The target, a DUF937 domain-containing protein, had this sequence: MGLLDGIIGGAIGVEIATLINGYIEKRGGLQNVVADFEKGGYGDKVKSWIGTGPNMPITAEQVQQTLGSDRMKELGNKFGIPMDKVAAQLAEYLPKAIDKVTPEGKLPTDKS

The starting design, an 83-residue minibinder, had this sequence: SNKMLDAILLVIFLVIVAAAIERGEMTPEELREIKRNAAKAVKDIGADELREVLEDGREHGMSDSRYNRIKSLIDDIIAEANQ

Structure prediction before any mutation:
Amino acid sequence: MGLLDGIIGGAIGVEIATLINGYIEKRGGLQNVVADFEKGGYGDKVKSWIGTGPNMPITAEQVQQTLGSDRMKELGNKFGIPMDKVAAQLAEYLPKAIDKVTPEGKLPTDKS
Amino acid sequence: SNKMLDAILLVIFLVIVAAAIERGEMTPEELREIKRNAAKAVKDIGADELREVLEDGREHGMSDSRYNRIKSLIDDIIAEANQ
Repeated sequence: MGLLDGIIGGAIGVEIATLINGYIEKRGGLQNVVADFEKGGYGDKVKSWIGTGPNMPITAEQVQQTLGSDRMKELGNKFGIPMDKVAAQLAEYLPKAIDKVTPEGKLPTDKS
Repeated sequence: SNKMLDAILLVIFLVIVAAAIERGEMTPEELREIKRNAAKAVKDIGADELREVLEDGREHGMSDSRYNRIKSLIDDIIAEANQ
């Protein structure tokens, strides 16, 4: 937890947030990302990240559940580094990335 | 799609690996095994998806130093997958 927490929480965190922003654009906008989390059962959490109030936390396990846990296990087994660190980085930075692209507390492309 | 999300997860893992290399926390044997295993994952994910995620990271503010190291890892992994 010591050295990896320091690296992950510092310089690496900026790059992980960057990758999340790119994913949102590739997904076709935040509306589709929201739908993914609603299907996973975490709609209340994603709504809190969009809203102007406090962000509800999400855990690494909940991120893994949303993103397909069998694939995460396969990647973890093959690399010998716990993929829970990858999921933890997503759990930390995903709310921040969504909050950053929703400054008015609503979906930015909600016109219809 | 699942392929693009898998690619993002793999690139995030490679960021962690790159940081470990920069801190001297990675042996040559560990790196070789990571590349070999990642090459198997690339066959399912796709080399194009991996490169696309990397280039999106560059466009959204990844430093040149980090981009070059991740690109070198991805190039090696794709070459291994083609063996």

The site was a largely helical, hydrophobic surface bordered by charged residues. The binder's first helix laid Leu5, Ile8, Leu9, Val11, Ile12 and Phe13 across a target patch that included Ile16, Leu19, Tyr23, Ile81, Val86 and Leu90. Around it, binder Asp6 formed a salt bridge with target Arg71, binder Glu52 and Asp56 with target Lys26, and binder Arg66 with target Glu15.

All structures and their effects on binding were computed, not measured. Each variant was made by mutating the working design, the best binder up to that point.

## Variant 1

With Ala19 to Asn in helix 1 and Glu25 to Asp in the following loop, the predicted interaction was preserved. Asn19 rested against target Ile12, which alanine had only grazed, while Asp25 gave up faint contacts with target Leu3 and Ile7. Neither mutation was kept.

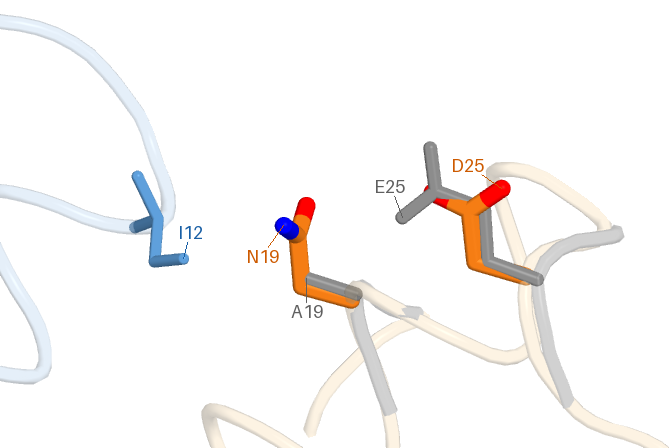
Ala19 to Asn and Glu25 to Asp near target Ile12, with the old binder overlaid on the new pose, old side chains gray, new ones orange and target residues blue. Throughout, dashed lines are the polar contacts of just the one model drawn; the text follows the consensus of the predictions, so the two can differ.

## Variant 2

For Val53 to Phe in helix 3 and Arg66 to Lys in helix 4, the result was a loss in predicted binding. The variant could not be placed reliably, so contacts offered no explanation. Val53 had sat near target Leu19, where a ring may have lacked room.

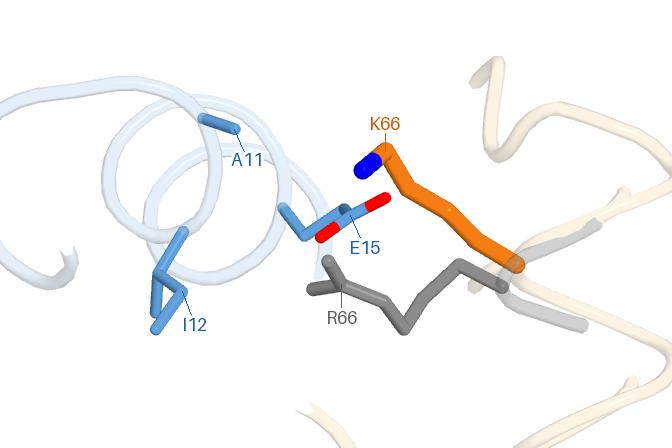
Arg66 to Lys, overlaid on the earlier pose, near target Ala11, Ile12 and Glu15.

## Variant 3

Mutating Ile16 to Asn in helix 1 strengthened predicted binding. Isoleucine had only brushed target Ile12, whereas asparagine lay against target Lys85 and hydrogen-bonded to target Gln89. A short amide apparently suited this polar edge better than an underused hydrophobic group. This became the working design.

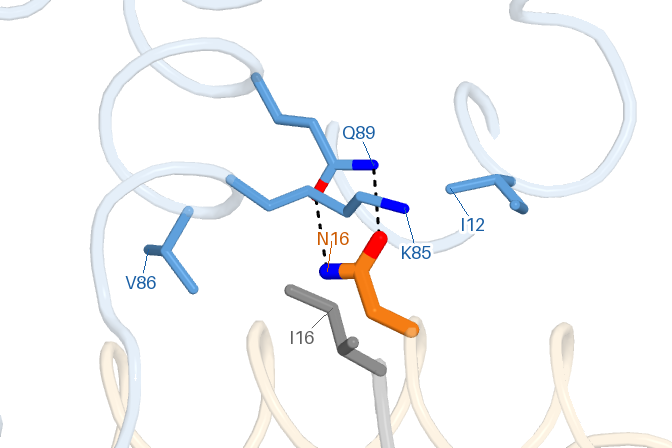
Ile16 to Asn among target Ile12, Lys85, Val86 and Gln89.

## Variant 4

In the Ser1 to Met variant, the modelled interaction was weakened. Neither residue made steady contact from the binder's N-terminus, so the contacts did not explain the loss. Serine stayed.

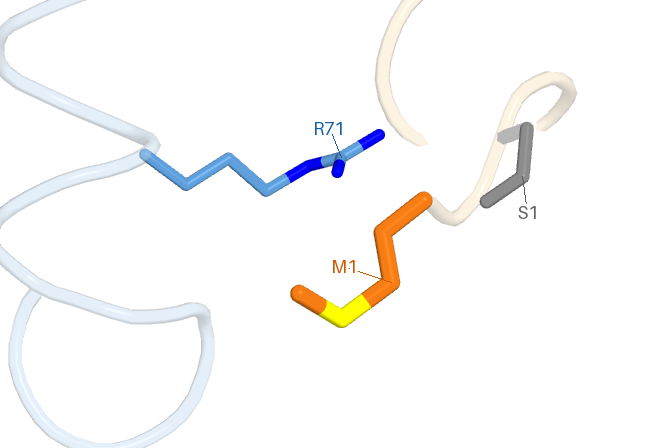
Ser1 to Met, shown with target Arg71.

## Variant 5

For Val15 to Trp in helix 1 and Met62 to Asn in the loop after helix 3, predicted binding was on a par with the working design. Tryptophan met the same target residues as valine, Ile12 and Glu15, so its bulk found no new partner. Asn62 retained only a light touch on target Glu15. Neither was adopted.

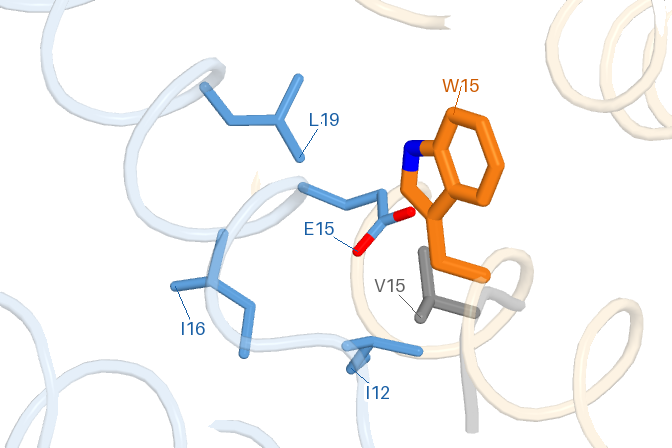
Val15 to Trp beside target Ile12, Glu15, Ile16 and Leu19.

## Variant 6

Changing Leu10 to His in helix 1 weakened predicted binding. Histidine reached target Phe79, but the binder shifted, and its Ile8, Ile12 and Phe13 parted from target Tyr23, Val86 and Ile81, respectively. The new contact probably could not repay that lost hydrophobic packing.

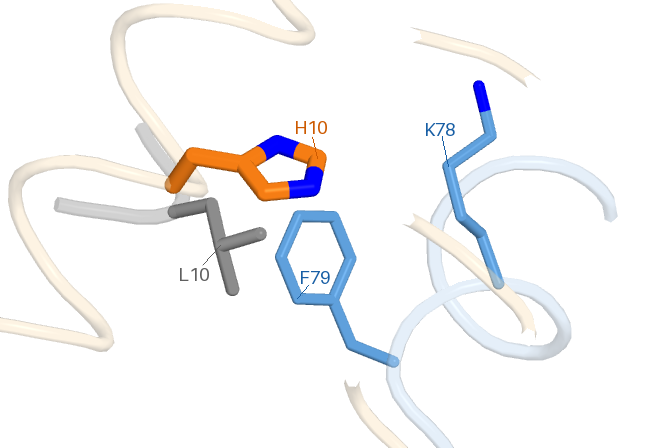
Leu10 to His near target Lys78 and Phe79, with the old binder overlaid on the new pose.

## Variant 7

With Asn16 to Gln and Arg66 to Lys, the computed interaction was weakened. The longer amide hydrogen-bonded to the backbone of target Lys85 instead of to Gln89. Lys66 stayed against target Glu15 but formed no salt bridge. Either mutation could have been responsible, and both were discarded.

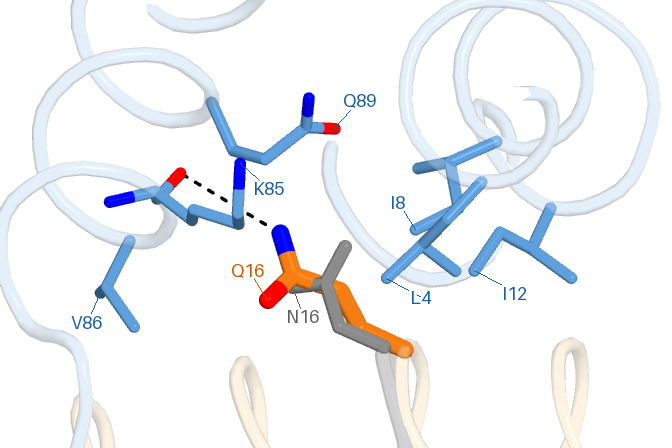
Asn16 to Gln with target residues including Lys85, Val86 and Gln89.

## Variant 8

The outcome for Asp6 to Gln in helix 1 and Gly61 to Ala in the loop after helix 3 was a drop in predicted binding. Neutral Gln6 lost the salt bridge to target Arg71, Ala61 settled against target Thr18, and the binder moved. The missing charge pair was a plausible cause, though it was not isolated.

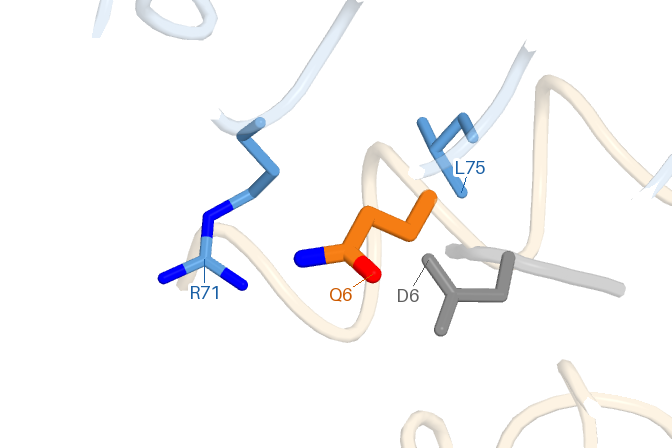
Asp6 to Gln near target Arg71 and Leu75.

## Variant 9

Together, Ile8 to Leu in helix 1 and Ser65 to Arg in helix 4 strengthened predicted binding. Leucine kept the contact with target Tyr23 and added target Leu19 and Leu90, perhaps because it branches farther from the backbone. Position 65 had no steady partner before or after, which suggested, without proving, that leucine mattered more. Both entered the working design.

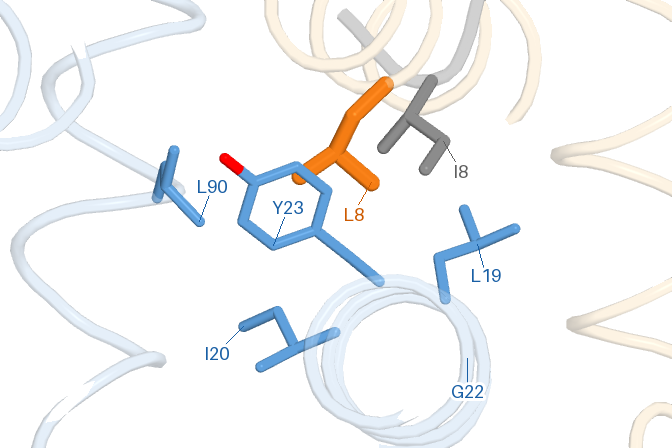
Ile8 to Leu among target Leu19, Ile20, Gly22, Tyr23 and Leu90.

## Variant 10

With Asp56 to Glu in helix 3 and Arg66 to Gln, the modelled interaction was preserved. The new side chains still touched target Lys26 and Glu15, respectively, but without salt bridges, so those bridges appeared dispensable. The working design was unchanged.

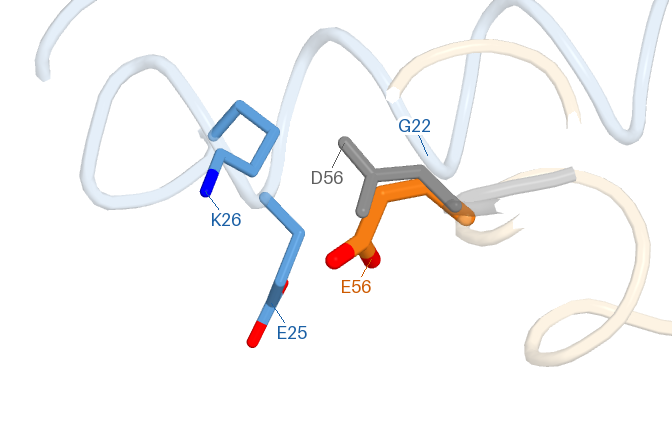
Asp56 to Glu beside target Gly22, Glu25 and Lys26.

## Variant 11

For Leu5 to Ile in helix 1 and Gly57 to Glu in helix 3, the result was a large loss in predicted binding. No dependable model of the complex emerged. Leu5 had nestled against target Tyr23, Leu67 and Ser69, and Gly57 had lain near target Thr18 and Leu19. Altered branching at the first position or crowding at the second might have spoiled the fit.

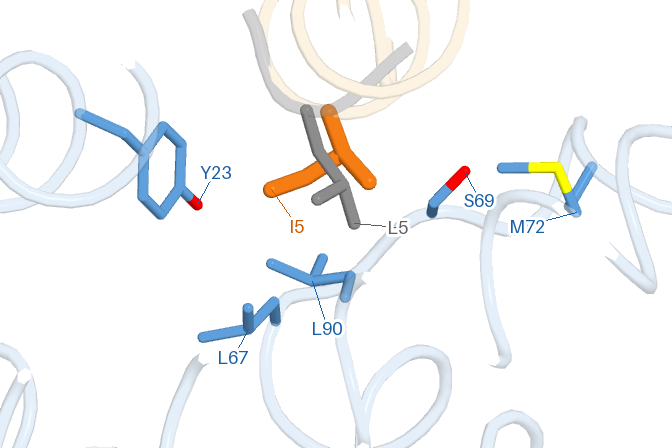
Leu5 to Ile, overlaid on the earlier pose, with target residues including Tyr23, Leu67 and Ser69.

## Variant 12

Combining Asn2 to Asp near the N-terminus with Phe13 to Tyr in helix 1 strengthened predicted binding. Asp2 lost a backbone hydrogen bond to target Gly68 and only skimmed target Arg71, while Tyr13 kept target Ile81 but left Pro82 and Val86. The gain may instead have come from an accompanying shift, which brought binder Met4 against target Arg27 and formed salt bridges from binder Asp56 and Glu59 to target Arg27 and Lys26, respectively. Both mutations were carried forward.

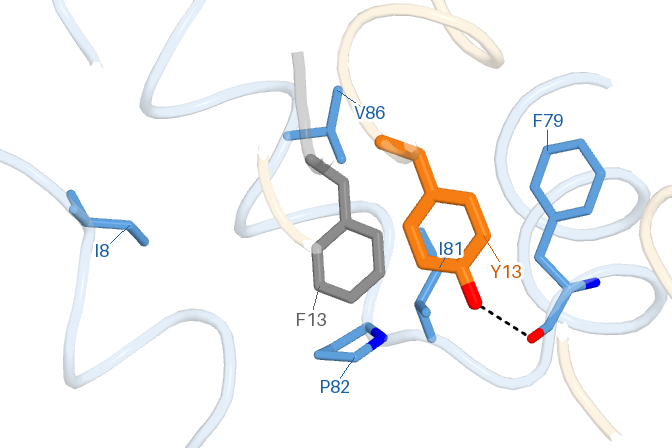
Phe13 to Tyr with target residues including Ile81, Pro82 and Val86.

## Variant 13

With Arg23 to Lys in helix 1 and Arg66 to Ala, the computed interaction was about the same. Binder position 23 remained without a steady partner, and even alanine at 66 touched target Glu15, suggesting little need for arginine there. Neither was kept.

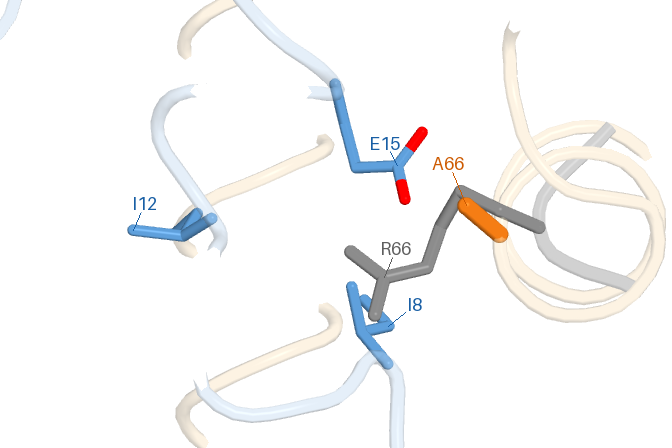
Arg66 to Ala near target Ile8, Ile12 and Glu15.

## Variant 14

For Glu59 to Arg in helix 3, predicted binding roughly matched the working design. The salt bridge with target Lys26 gave way to neighboring positive charges. New contacts from binder Met4 and Glu52 to that lysine may have compensated. Glutamate stayed.

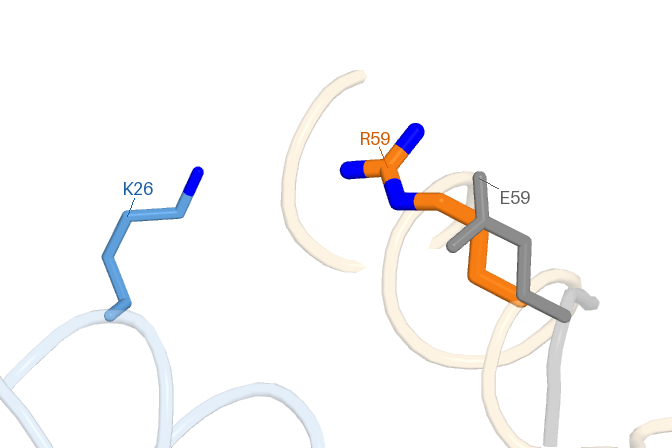
Glu59 to Arg beside target Lys26.

## Variant 15

Mutating Val11 to Tyr and Ile12 to Gly in helix 1 greatly weakened predicted binding, leaving the binder's placement uncertain. Val11 had covered target Leu19, and binder Ile12 had fitted among target Ile16, Val86 and Leu90. Glycine probably emptied that space and loosened the helix, although the bulky tyrosine could also have interfered.

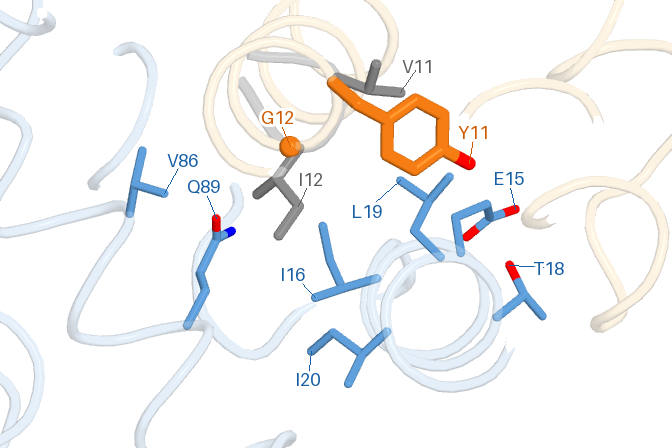
Val11 to Tyr and Ile12 to Gly, overlaid on the earlier pose, with target residues including Ile16, Leu19 and Val86.

## Variant 16

In the Met62 to Ala variant, the predicted interaction was weakened. Methionine had stretched from its loop to target Glu15 and Leu19, and alanine, presumably too short, held neither. Asparagine had been tolerated earlier alongside Trp15, so methionine itself might not have been essential.

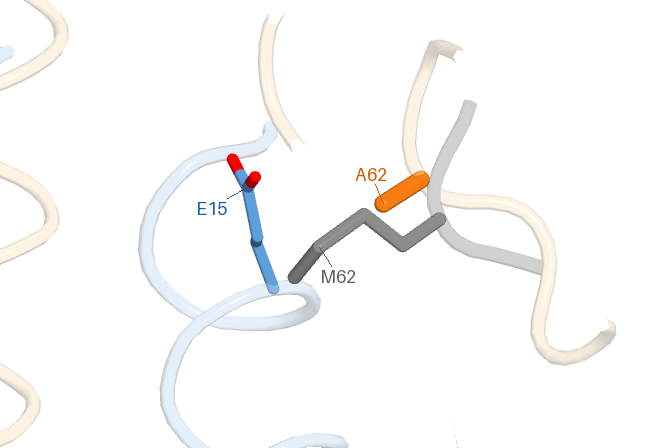
Met62 to Ala near target Glu15, with the old binder overlaid on the new pose.

## Variant 17

The result for Gly57 to Trp and Arg66 to Tyr was a steep fall in predicted binding. Trp57 hydrogen-bonded to target Glu15 and pressed against target Thr18 and Leu19, while Tyr66 still touched that glutamate. However, binder Met4 left target Arg27, and binder Asp44 lost its salt bridge to target Lys78. The large ring may have disturbed the wider fit.

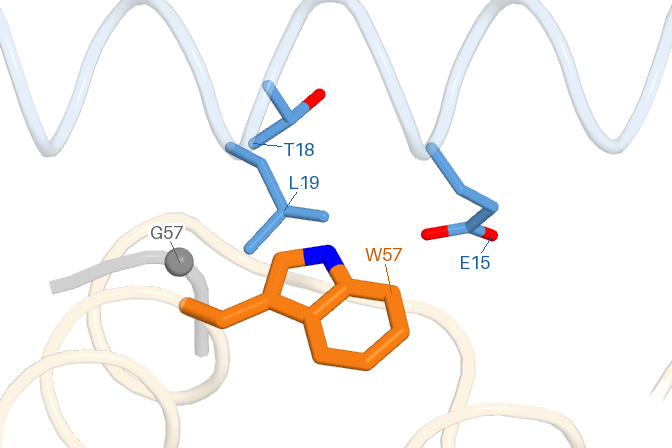
Gly57 to Trp beside target Glu15, Thr18 and Leu19.

## Variant 18

Changing Arg23 to Tyr and Val53 to Leu sharply weakened predicted binding. The new tyrosine reached target Ile8, and Leu53 met target Leu19 and Tyr23. Salt bridges rearranged, with binder Asp6 and Asp56 losing theirs to target Arg71 and Arg27 as others formed. Added bulk may again have unsettled the interface, though neither mutation was tested alone.

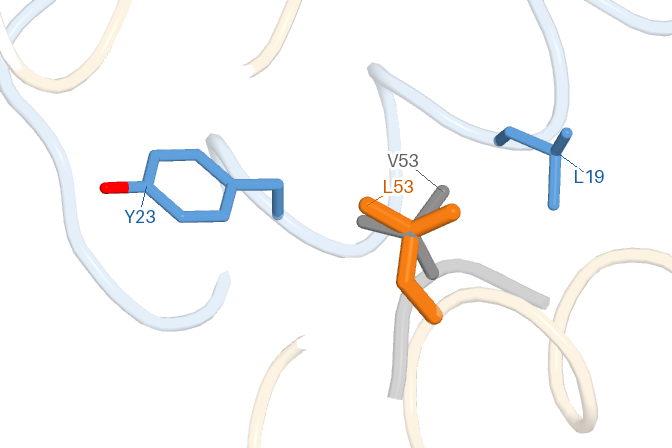
Val53 to Leu near target Leu19 and Tyr23, with the old binder overlaid on the new pose.

## What the target wanted

The best design was variant 12, carrying Asn2 to Asp, Ile8 to Leu, Phe13 to Tyr, Ile16 to Asn and Ser65 to Arg. Its interface was modelled with confidence, and its predicted binding was far better than the starting design's.

Its sequence was: SDKMLDALLLVIYLVNVAAAIERGEMTPEELREIKRNAAKAVKDIGADELREVLEDGREHGMSDRRYNRIKSLIDDIIAEANQ

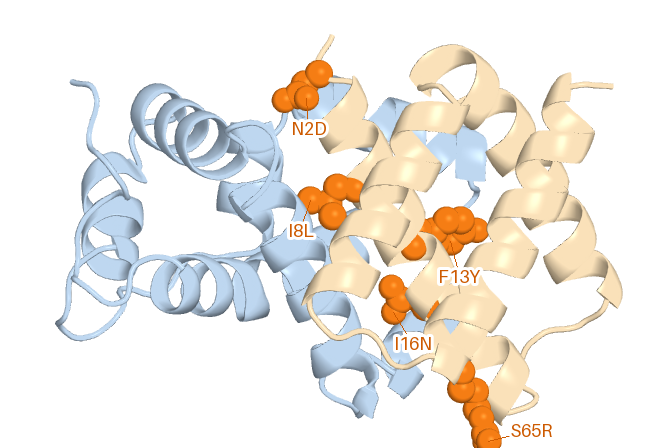
The final complex, with the target pale blue, the binder pale orange and side chains that differ from the start as orange spheres.

The predictions favored a hydrophobic face on binder helix 1, with Leu5, Leu8, Leu9, Val11 and Ile12 covering target Ile16, Leu19, Tyr23, Val86 and Leu90. Beside it, they favored an aromatic residue at 13 against target Ile81 and a short amide at 16 for target Gln89. The binder's loop did better with methionine than alanine at 62. Acidic residues at binder positions 6, 44, 56 and 59 complemented the target's basic rim, although the charge at 59, like that at 66, appeared negotiable.

The predictions disfavored histidine at binder position 10 and methionine at 1. They also went against variants that enlarged Val53 or Gly57, stripped the side chain from Ile12, lengthened Asn16 or neutralized Asp6, though each of those binder mutations came paired with another. New contacts alone were a poor guide, since several variants gained them while predicted binding fell.